Scientist: An arginine sits one place from the end of our target, a type II toxin-antitoxin system VapC family toxin from Streptomyces, offering both a positive charge and a long, greasy stem.

The target is: MIVPDTSALVGFLVGGDIAAERIRGLFTREIPAVVRGIELDCASVLSVLTHRHDLPPSSADRALTLLSRLNLRYYDPAPLLPRVRELDPHLAPADACHIALAETLRVPLLTMDRRLVGIPGARCPTRIIRR

The starting minibinder is: MEVYYFDITKGKRDYALTIDYDPENPDEDPNLTLNNGNVPKDKNAKLVEKKHVEDDEEDIEDLIDEAVKKVRKIEKQ

Backbone model:
Amino acid sequence: MIVPDTSALVGFLVGGDIAAERIRGLFTREIPAVVRGIELDCASVLSVLTHRHDLPPSSADRALTLLSRLNLRYYDPAPLLPRVRELDPHLAPADACHIALAETLRVPLLTMDRRLVGIPGARCPTRIIRR
Amino acid sequence: MEVYYFDITKGKRDYALTIDYDPENPDEDPNLTLNNGNVPKDKNAKLVEKKHVEDDEEDIEDLIDEAVKKVRKIEKQ
């Protein structure tokens, strides 16, 4: 298993570059485990991309349909909240929650977000995809 | 595929950066894994460097960028 954050999951859904192909390759070999609620975070990112004209609205619609049909293993955030509180207070709670899930499952966090690299006190490996 | 690793101490924090380089795809970004603390033992991994920086020096992201450049130089001869 591997835990993608929002950046990696959006990259899987709509990316057209080598970085996105590498994420797709990982998902063929690893079951993605996710924090429940990531769907809304992905939808928010896709909405921003369409408003900025960086993504066609039809591609965002297709991405959300694909997301709804993926075989994702969902985990509720509530049991993770004590660990979220212990992690770096500068992290957004959703980002800390992805880290907490990866720690709990003893699997890597997969991210394209440079701000999630090297987080103090994090106990999971971080698999980093760069553009 | 060649596996390199870097032992990085930044302030009081230890990181192990593993770089899996594919010589057949030299223009692609390598596989990057960062661990907090000790590196898992991989007898095929090549230690490139033990680097020590202070907390107010280079960011971990910059250290990763530098490490990738060093691996690419090693692979070019």
């Amino acid at each position: 298993m591997i835990v993608p954050d929002t950046s990696a999951l959006v990259g899987f859904l709509v990316g057209g570059d080598i970085a996105a192909e590498r994420i797709r390759g990982l998902f063929t070999r690893e079951i993605p485990a996710v924090v429940r609620g990531i769907e809304l975070d992905c939808a928010s990112v896709l909405s921003v991309l369409t408003h900025r004209h960086d993504l066609p609205p039809s591609s965002a619609d297709r991405a959300l349909t694909l997301l709804s049909r993926l075989n994702l293993r969902y985990y509720d955030p509530a049991p993770l909240l004590p660990r979220v509180r212990e992690l770096d207070p500068h992290l957004a709670p959703a980002d800390a929650c992805h880290i907490a899930l990866a720690e709990t499952l003893r699997v890597p966090l997969l991210t394209m977000d440079r701000r999630l690299v090297g987080i103090p006190g994090a106990r999971c490996p971080t698999r980093i995809i760069r553009r | 595929m060649e596996v390199y690793y870097f032992d990085i101490t930044k302030g009081k924090r230890d990181y192990a950066l593993t770089i899996d380089y594919d010589p057949e795809n030299p223009d692609e970004d390598p596989n990057l894994t960062l661990n907090n603390g000790n590196v898992p033992k991989d007898k095929n991994a090549k230690l490139v460097e033990k680097k020590h920086v202070e907390d107010d020096e280079e960011d971990i992201e910059d250290l990763i960028d530098e490490a990738v450049k060093k691996v690419r130089k090693i692979e070019k001869q």

Colleague: That is the target's Arg130, which the binder's Asp29 and Asp65 both reach. Nearby, the binder's third strand pairs with the target strand running from Thr126 to Ile128. All structures and outcomes here come from computation, not experiment.

Scientist: If N36P were made in the binder, would you call the result stronger or weaker?

Colleague: Stronger, by prediction. Asn36, in the third strand, hydrogen-bonds to the backbone of the target's Ile119 and Ala122. Proline gives that up and rests against Arg123 and Cys124, while the binder's Asn35 leaves Pro125. A rigid ring may fit this target loop better than a polar amide. This mutant becomes the incumbent, the design that swaps are made on and compared with.

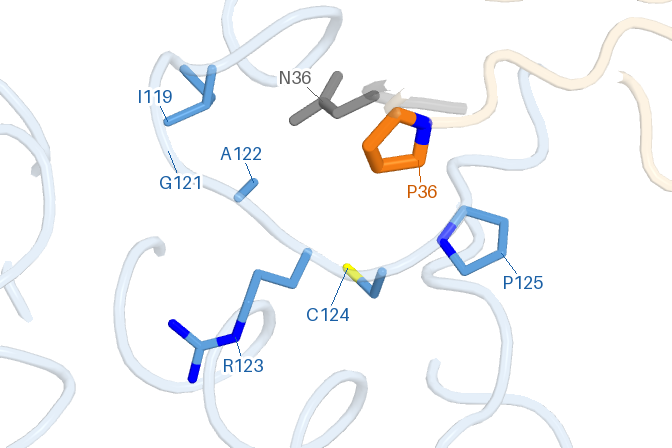
N36P near the target's Ile119, Ala122, Arg123 and Cys124, with the old side chain gray, the new one orange and target residues blue. The close-ups each come from a single predicted structure, whose polar contacts are dashed; the discussion ignores those that don't recur across predictions.

Scientist: Any binding penalty from Y15I?

Colleague: Yes, a large predicted penalty. Tyr15, on the binder's second strand, lies against the target's Gly118 and hydrogen-bonds to its backbone. Isoleucine is shorter, lacks the hydroxyl and makes no lasting contact. The binder's Arg13 picks up a bond to Gly118 and its Leu34 meets Ile128, but these apparently cannot compensate. Tyrosine stays.

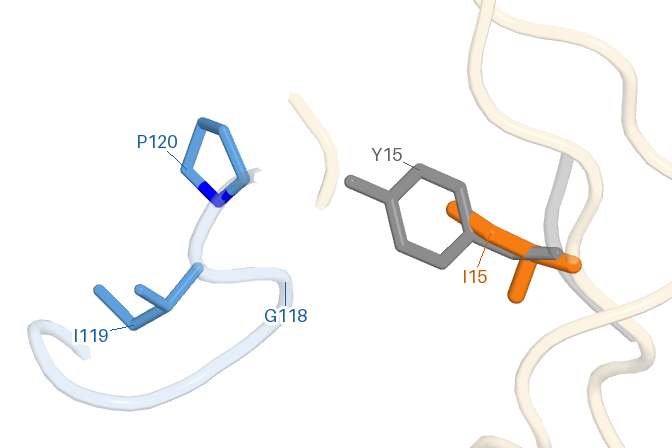
Y15I beside the target's Gly118, Ile119 and Pro120.

Scientist: Does D62E cost us anything in binding to the target?

Colleague: No cost; modelled binding holds. Position 62 is in the binder's helix, and neither acid keeps in touch with the target, so the extra length seems to buy nothing. We keep Asp62.

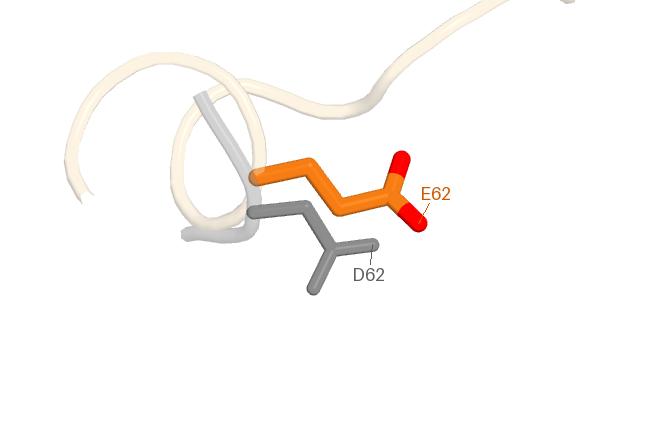
D62E, with no target residue close enough to draw.

Scientist: Would Y15Q+L34A make a stronger or weaker binder?

Colleague: Much weaker, in the prediction, which finds no reliable bound arrangement. In the incumbent, Tyr15 holds the target's Gly118, and Leu34 pairs backbone to backbone with Thr126. Losing the ring and trimming the leucine could undermine both, but I can't divide the blame. Both swaps are dropped.

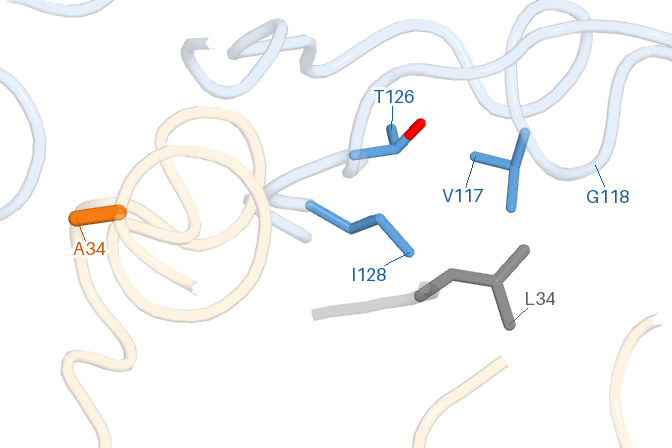
L34A, with the mutant laid onto the earlier design's pose, near the target's Val117, Gly118, Thr126 and Ile128.

Scientist: Is there a penalty for P30D?

Colleague: Yes, a heavy computed one. Pro30, in the loop before the binder's third strand, hydrogen-bonds through its backbone to the target's Arg22. Aspartate makes a salt bridge there instead, yet the binder's Asn31 loses its bond to Arg22 and Tyr15 lets go of Gly118. Proline may be holding the loop in a useful shape, and it stays.

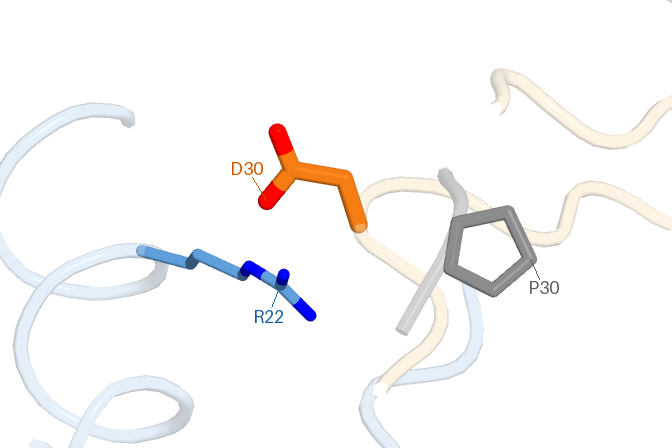
P30D beside the target's Arg22.

Scientist: Does D65L cost us any binding?

Colleague: Yes, a great deal is predicted to be lost. From the binder's helix, Asp65 forms salt bridges with the target's Arg114 and Arg130. Leucine only grazes Arg130. A spot between positive charges seems to need the acid, so we retain it.

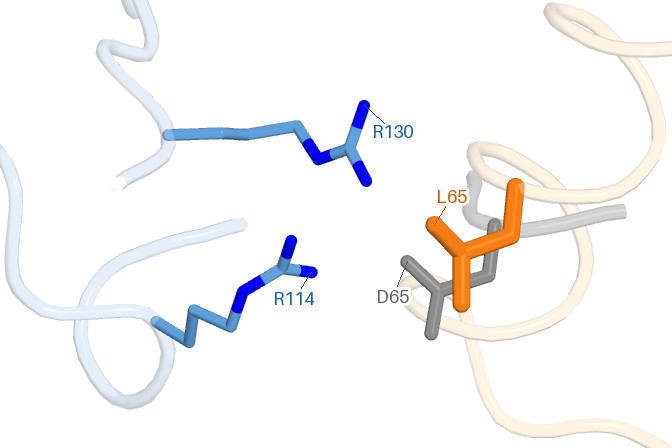
D65L with the target's Arg114 and Arg130.

Scientist: With L32S, is the binder stronger or weaker?

Colleague: Far weaker, as modelled. Leu32, in the third strand, pairs with the backbone of the target's Ile128 and leans on Ile128 and Arg130. Serine keeps the Ile128 contacts but falls short of Arg130, and the binder's Pro30 loses its bond to Arg22. Strand pairing alone appears insufficient without leucine's nonpolar bulk. Leu32 remains.

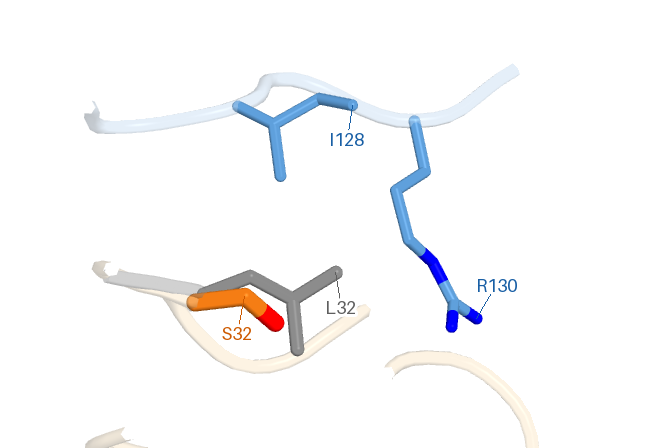
L32S next to the target's Ile128 and Arg130.

Scientist: Any binding penalty from D29E+E61M?

Colleague: None; it's a predicted bonus. In the binder's loop, Glu29 keeps the salt bridge and packing that Asp29 has with the target's Arg130, and trades a backbone hydrogen bond to Arg22 for packing against it. In the helix, Glu61 touches Arg114 and bonds to it through the backbone, whereas Met61 nestles among Arg114, Val117, Ile128 and Arg130. The binder's Val68 also reaches Arg130, though its Arg72 brings a like charge close.

Methionine plausibly suits that patch of nonpolar side chains and arginine stems, but neither swap is tested alone. Both join Pro36 in the new incumbent.

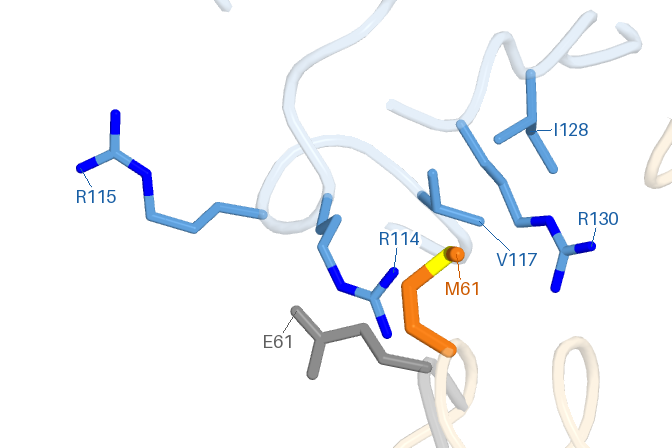
E61M among the target's Arg114, Arg115, Val117, Ile128 and Arg130.

Scientist: Does N31I+P36N cost us anything?

Colleague: Yes, predicted binding falls sharply, and the model cannot place the binder with confidence. Asn31, in the third strand, hydrogen-bonds to the target's Arg22 and Arg127, which an isoleucine side chain cannot do. Restoring Asn36 also removes the ring that meets Arg123 and Cys124. Either could contribute, and we take neither.

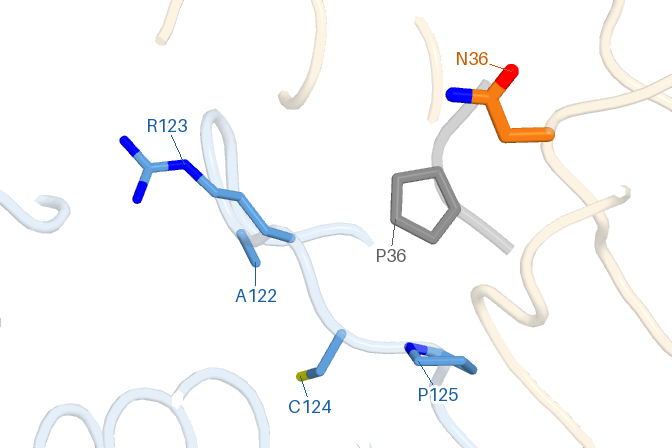
P36N, with the mutant laid onto the earlier design's pose, near the target's Ala122, Arg123, Cys124 and Pro125.

Scientist: Would you call N31G+L32N stronger or weaker?

Colleague: Much weaker, computationally. Gly31 gives up the hydrogen bonds to the target's Arg22 and Arg127 and merely brushes the latter. Asn32 bonds to the backbone of Ile128, but leucine's strand pairing and its contact with Arg130 are gone. Elsewhere in the binder, Glu29 stops packing against Arg130, Pro30 loses its bond to Arg22, and Asp65 its bridge to Arg114. That echoes L32S, though glycine's flexibility may share the blame. The incumbent stands.

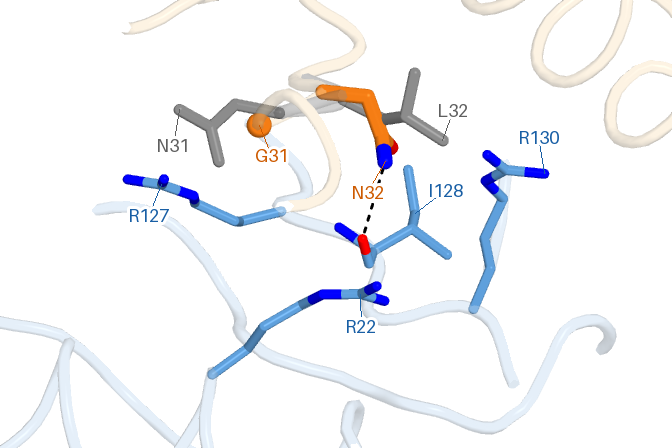
N31G+L32N with the target's Arg22, Arg127, Ile128 and Arg130.

Scientist: Any penalty from N31E+T33V?

Colleague: None predicted, and no bonus either. Glu31 only skims the target's Arg22 and Arg127, without asparagine's hydrogen bonds. Along the same strand, Thr33 lightly touches Pro125, Thr126 and Arg127, while Val33 settles against Arg127. Valine's packing or glutamate's charge might offset the missing bonds, so Asn31 looks replaceable in this setting. With no gain, we keep the incumbent.

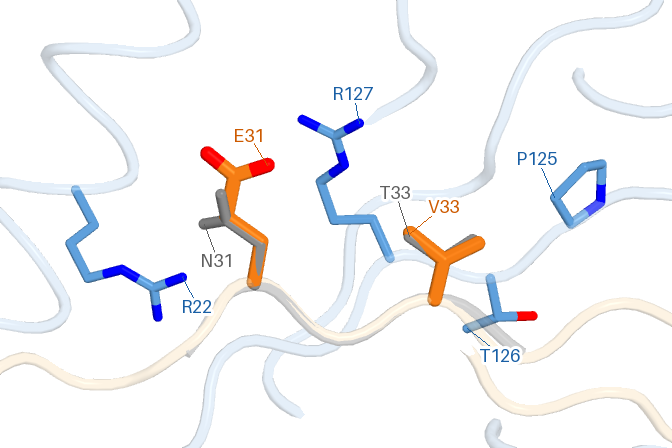
N31E+T33V near the target's Arg22, Pro125, Thr126 and Arg127.

Scientist: Do we give up any binding with D20E+D62E?

Colleague: No, it is expected to hold. Position 20, on the binder's second strand, stays clear of the target with either acid. Asp62 has only a faint contact with the target's Arg114, which Glu62 lacks. Both swaps preserve charge and seem peripheral, and neither is adopted.

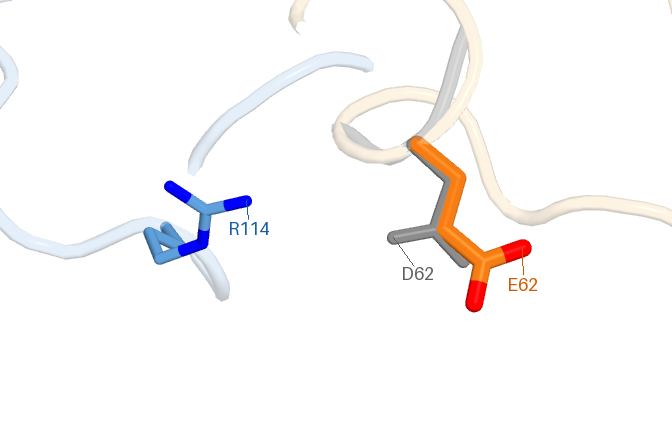
D62E near the target's Arg114.

Scientist: If L34F were made, would the binder be stronger or weaker?

Colleague: Weaker, by prediction. Phe34 keeps the backbone pairing with the target's Thr126 and adds contact with Val117 and Gly118. The binder's Arg72 no longer sits close to Arg130, but its Tyr15 loses both its hydrogen bond and its packing at Gly118. The larger ring probably crowds out a more useful partner, so leucine stays.

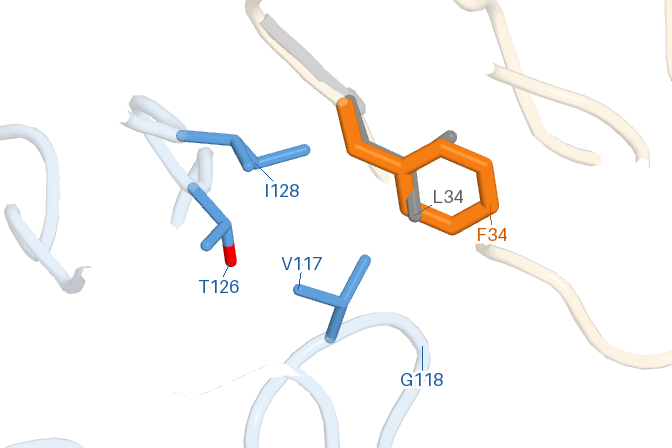
L34F with the target's Val117, Gly118, Thr126 and Ile128.

Scientist: Does P30Y carry a penalty?

Colleague: Yes, a large one in the model. Tyr30 keeps the backbone bond to the target's Arg22, but the binder's Glu29 stops packing against Arg22 and Arg130, and Met61 slips off Ile128. As with aspartate, contacts suffer beyond the swap itself, which suggests proline's rigidity positions other residues. We keep Pro30.

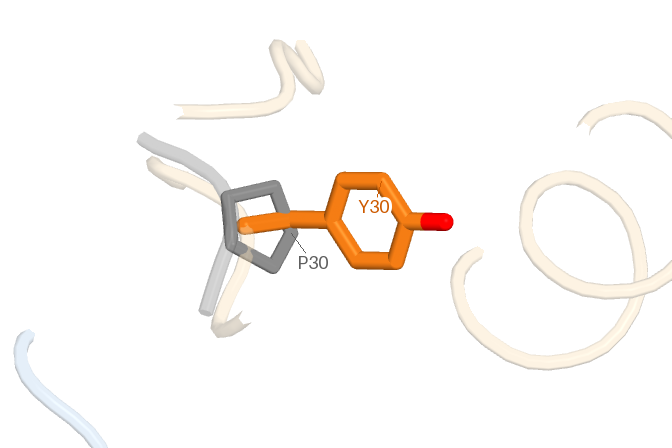
P30Y, with no target residue near enough to draw.

Scientist: Does D20E alone cost us anything?

Colleague: No cost; computed binding is about the same. Neither aspartate nor glutamate engages the target from this strand position, so there is little for a longer side chain to change. Asp20 stays.

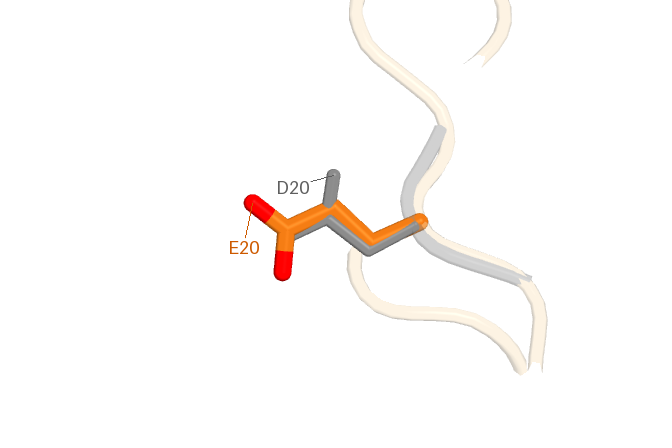
D20E, with no target residue within drawing range.

Scientist: Stronger or weaker with L32W?

Colleague: Far weaker is the prediction, with no trustworthy placement of the binder. Leu32 pairs with the target's Ile128 and fits against Arg130, and tryptophan may be too bulky for that space. Taken with the serine result, this suggests a need for a medium-sized nonpolar side chain. We keep leucine.

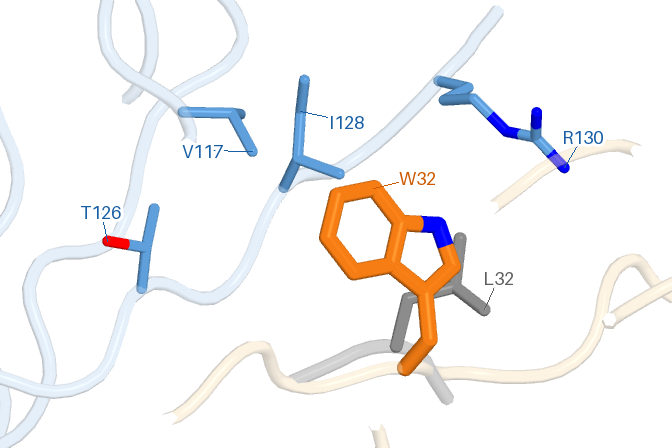
L32W among the target's Val117, Thr126, Ile128 and Arg130.

Scientist: Any binding penalty from D55E?

Colleague: None, and no bonus either, as modelled. Position 55 lies in a binder loop and has no persistent target contact before or after. An arginine-rich site presumably gains little from lengthening an acid that doesn't reach it. The incumbent is unchanged.

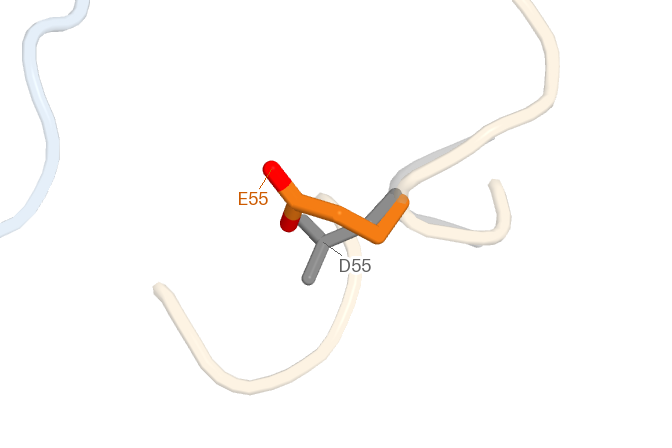
D55E, with no target residue close enough to show.

Scientist: Does T33V+K50T cost us binding?

Colleague: No, predicted binding holds. Val33 again turns threonine's light touch into packing against the target's Arg127, but the binder's Asn31 stops packing there, so one contact may simply replace another. Position 50, on the fourth strand, is away from the target as either lysine or threonine. Neither swap is carried forward.

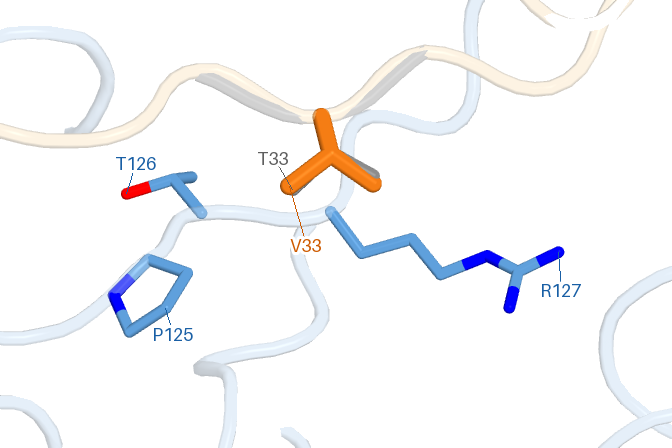
T33V beside the target's Pro125, Thr126 and Arg127.

Scientist: Which design comes out best overall?

Colleague: The one carrying D29E+N36P+E61M. It is predicted to bind far better than the start, with a confidently modelled interface.

Its sequence is: MEVYYFDITKGKRDYALTIDYDPENPDEEPNLTLNPGNVPKDKNAKLVEKKHVEDDEEDIMDLIDEAVKKVRKIEKQ

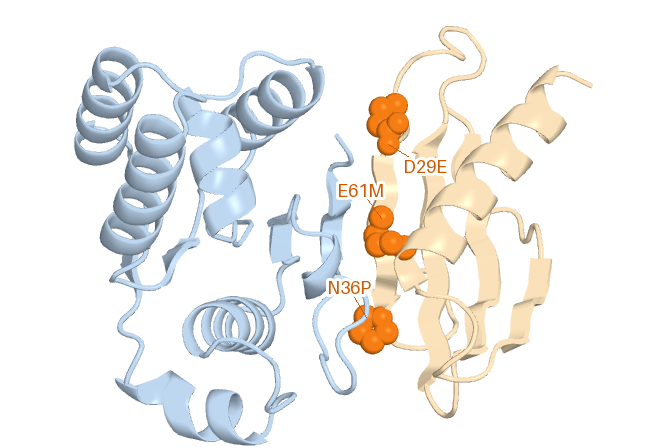
The whole final complex, with the target pale blue, the binder pale orange and side chains that differ from the start as orange spheres.

Scientist: So what does this target want from a binder?

Colleague: The predictions favor a strand that pairs with the target's Ile128 and Thr126 through leucines at binder positions 32 and 34. Around it, they favor Tyr15 reaching Gly118, Pro30 in the loop by Arg22, and Pro36 against Arg123 and Cys124. Asp65 supplies negative charge between Arg114 and Arg130. Glu29 and Met61 are favored as a pair, an acid for Arg130 and a flexible nonpolar chain for the patch around Val117 and Ile128. Asn31 bonds to Arg22 and Arg127, although glutamate is tolerated there alongside Val33.

They disfavor aromatic bulk at 32 or 34, a small polar residue at 32, and giving up Tyr15, Pro30 or the acid at 65. Conservative swaps at 20, 55 and 62 offer little. Above all, a new contact is a poor bargain when it dislodges the ones around it.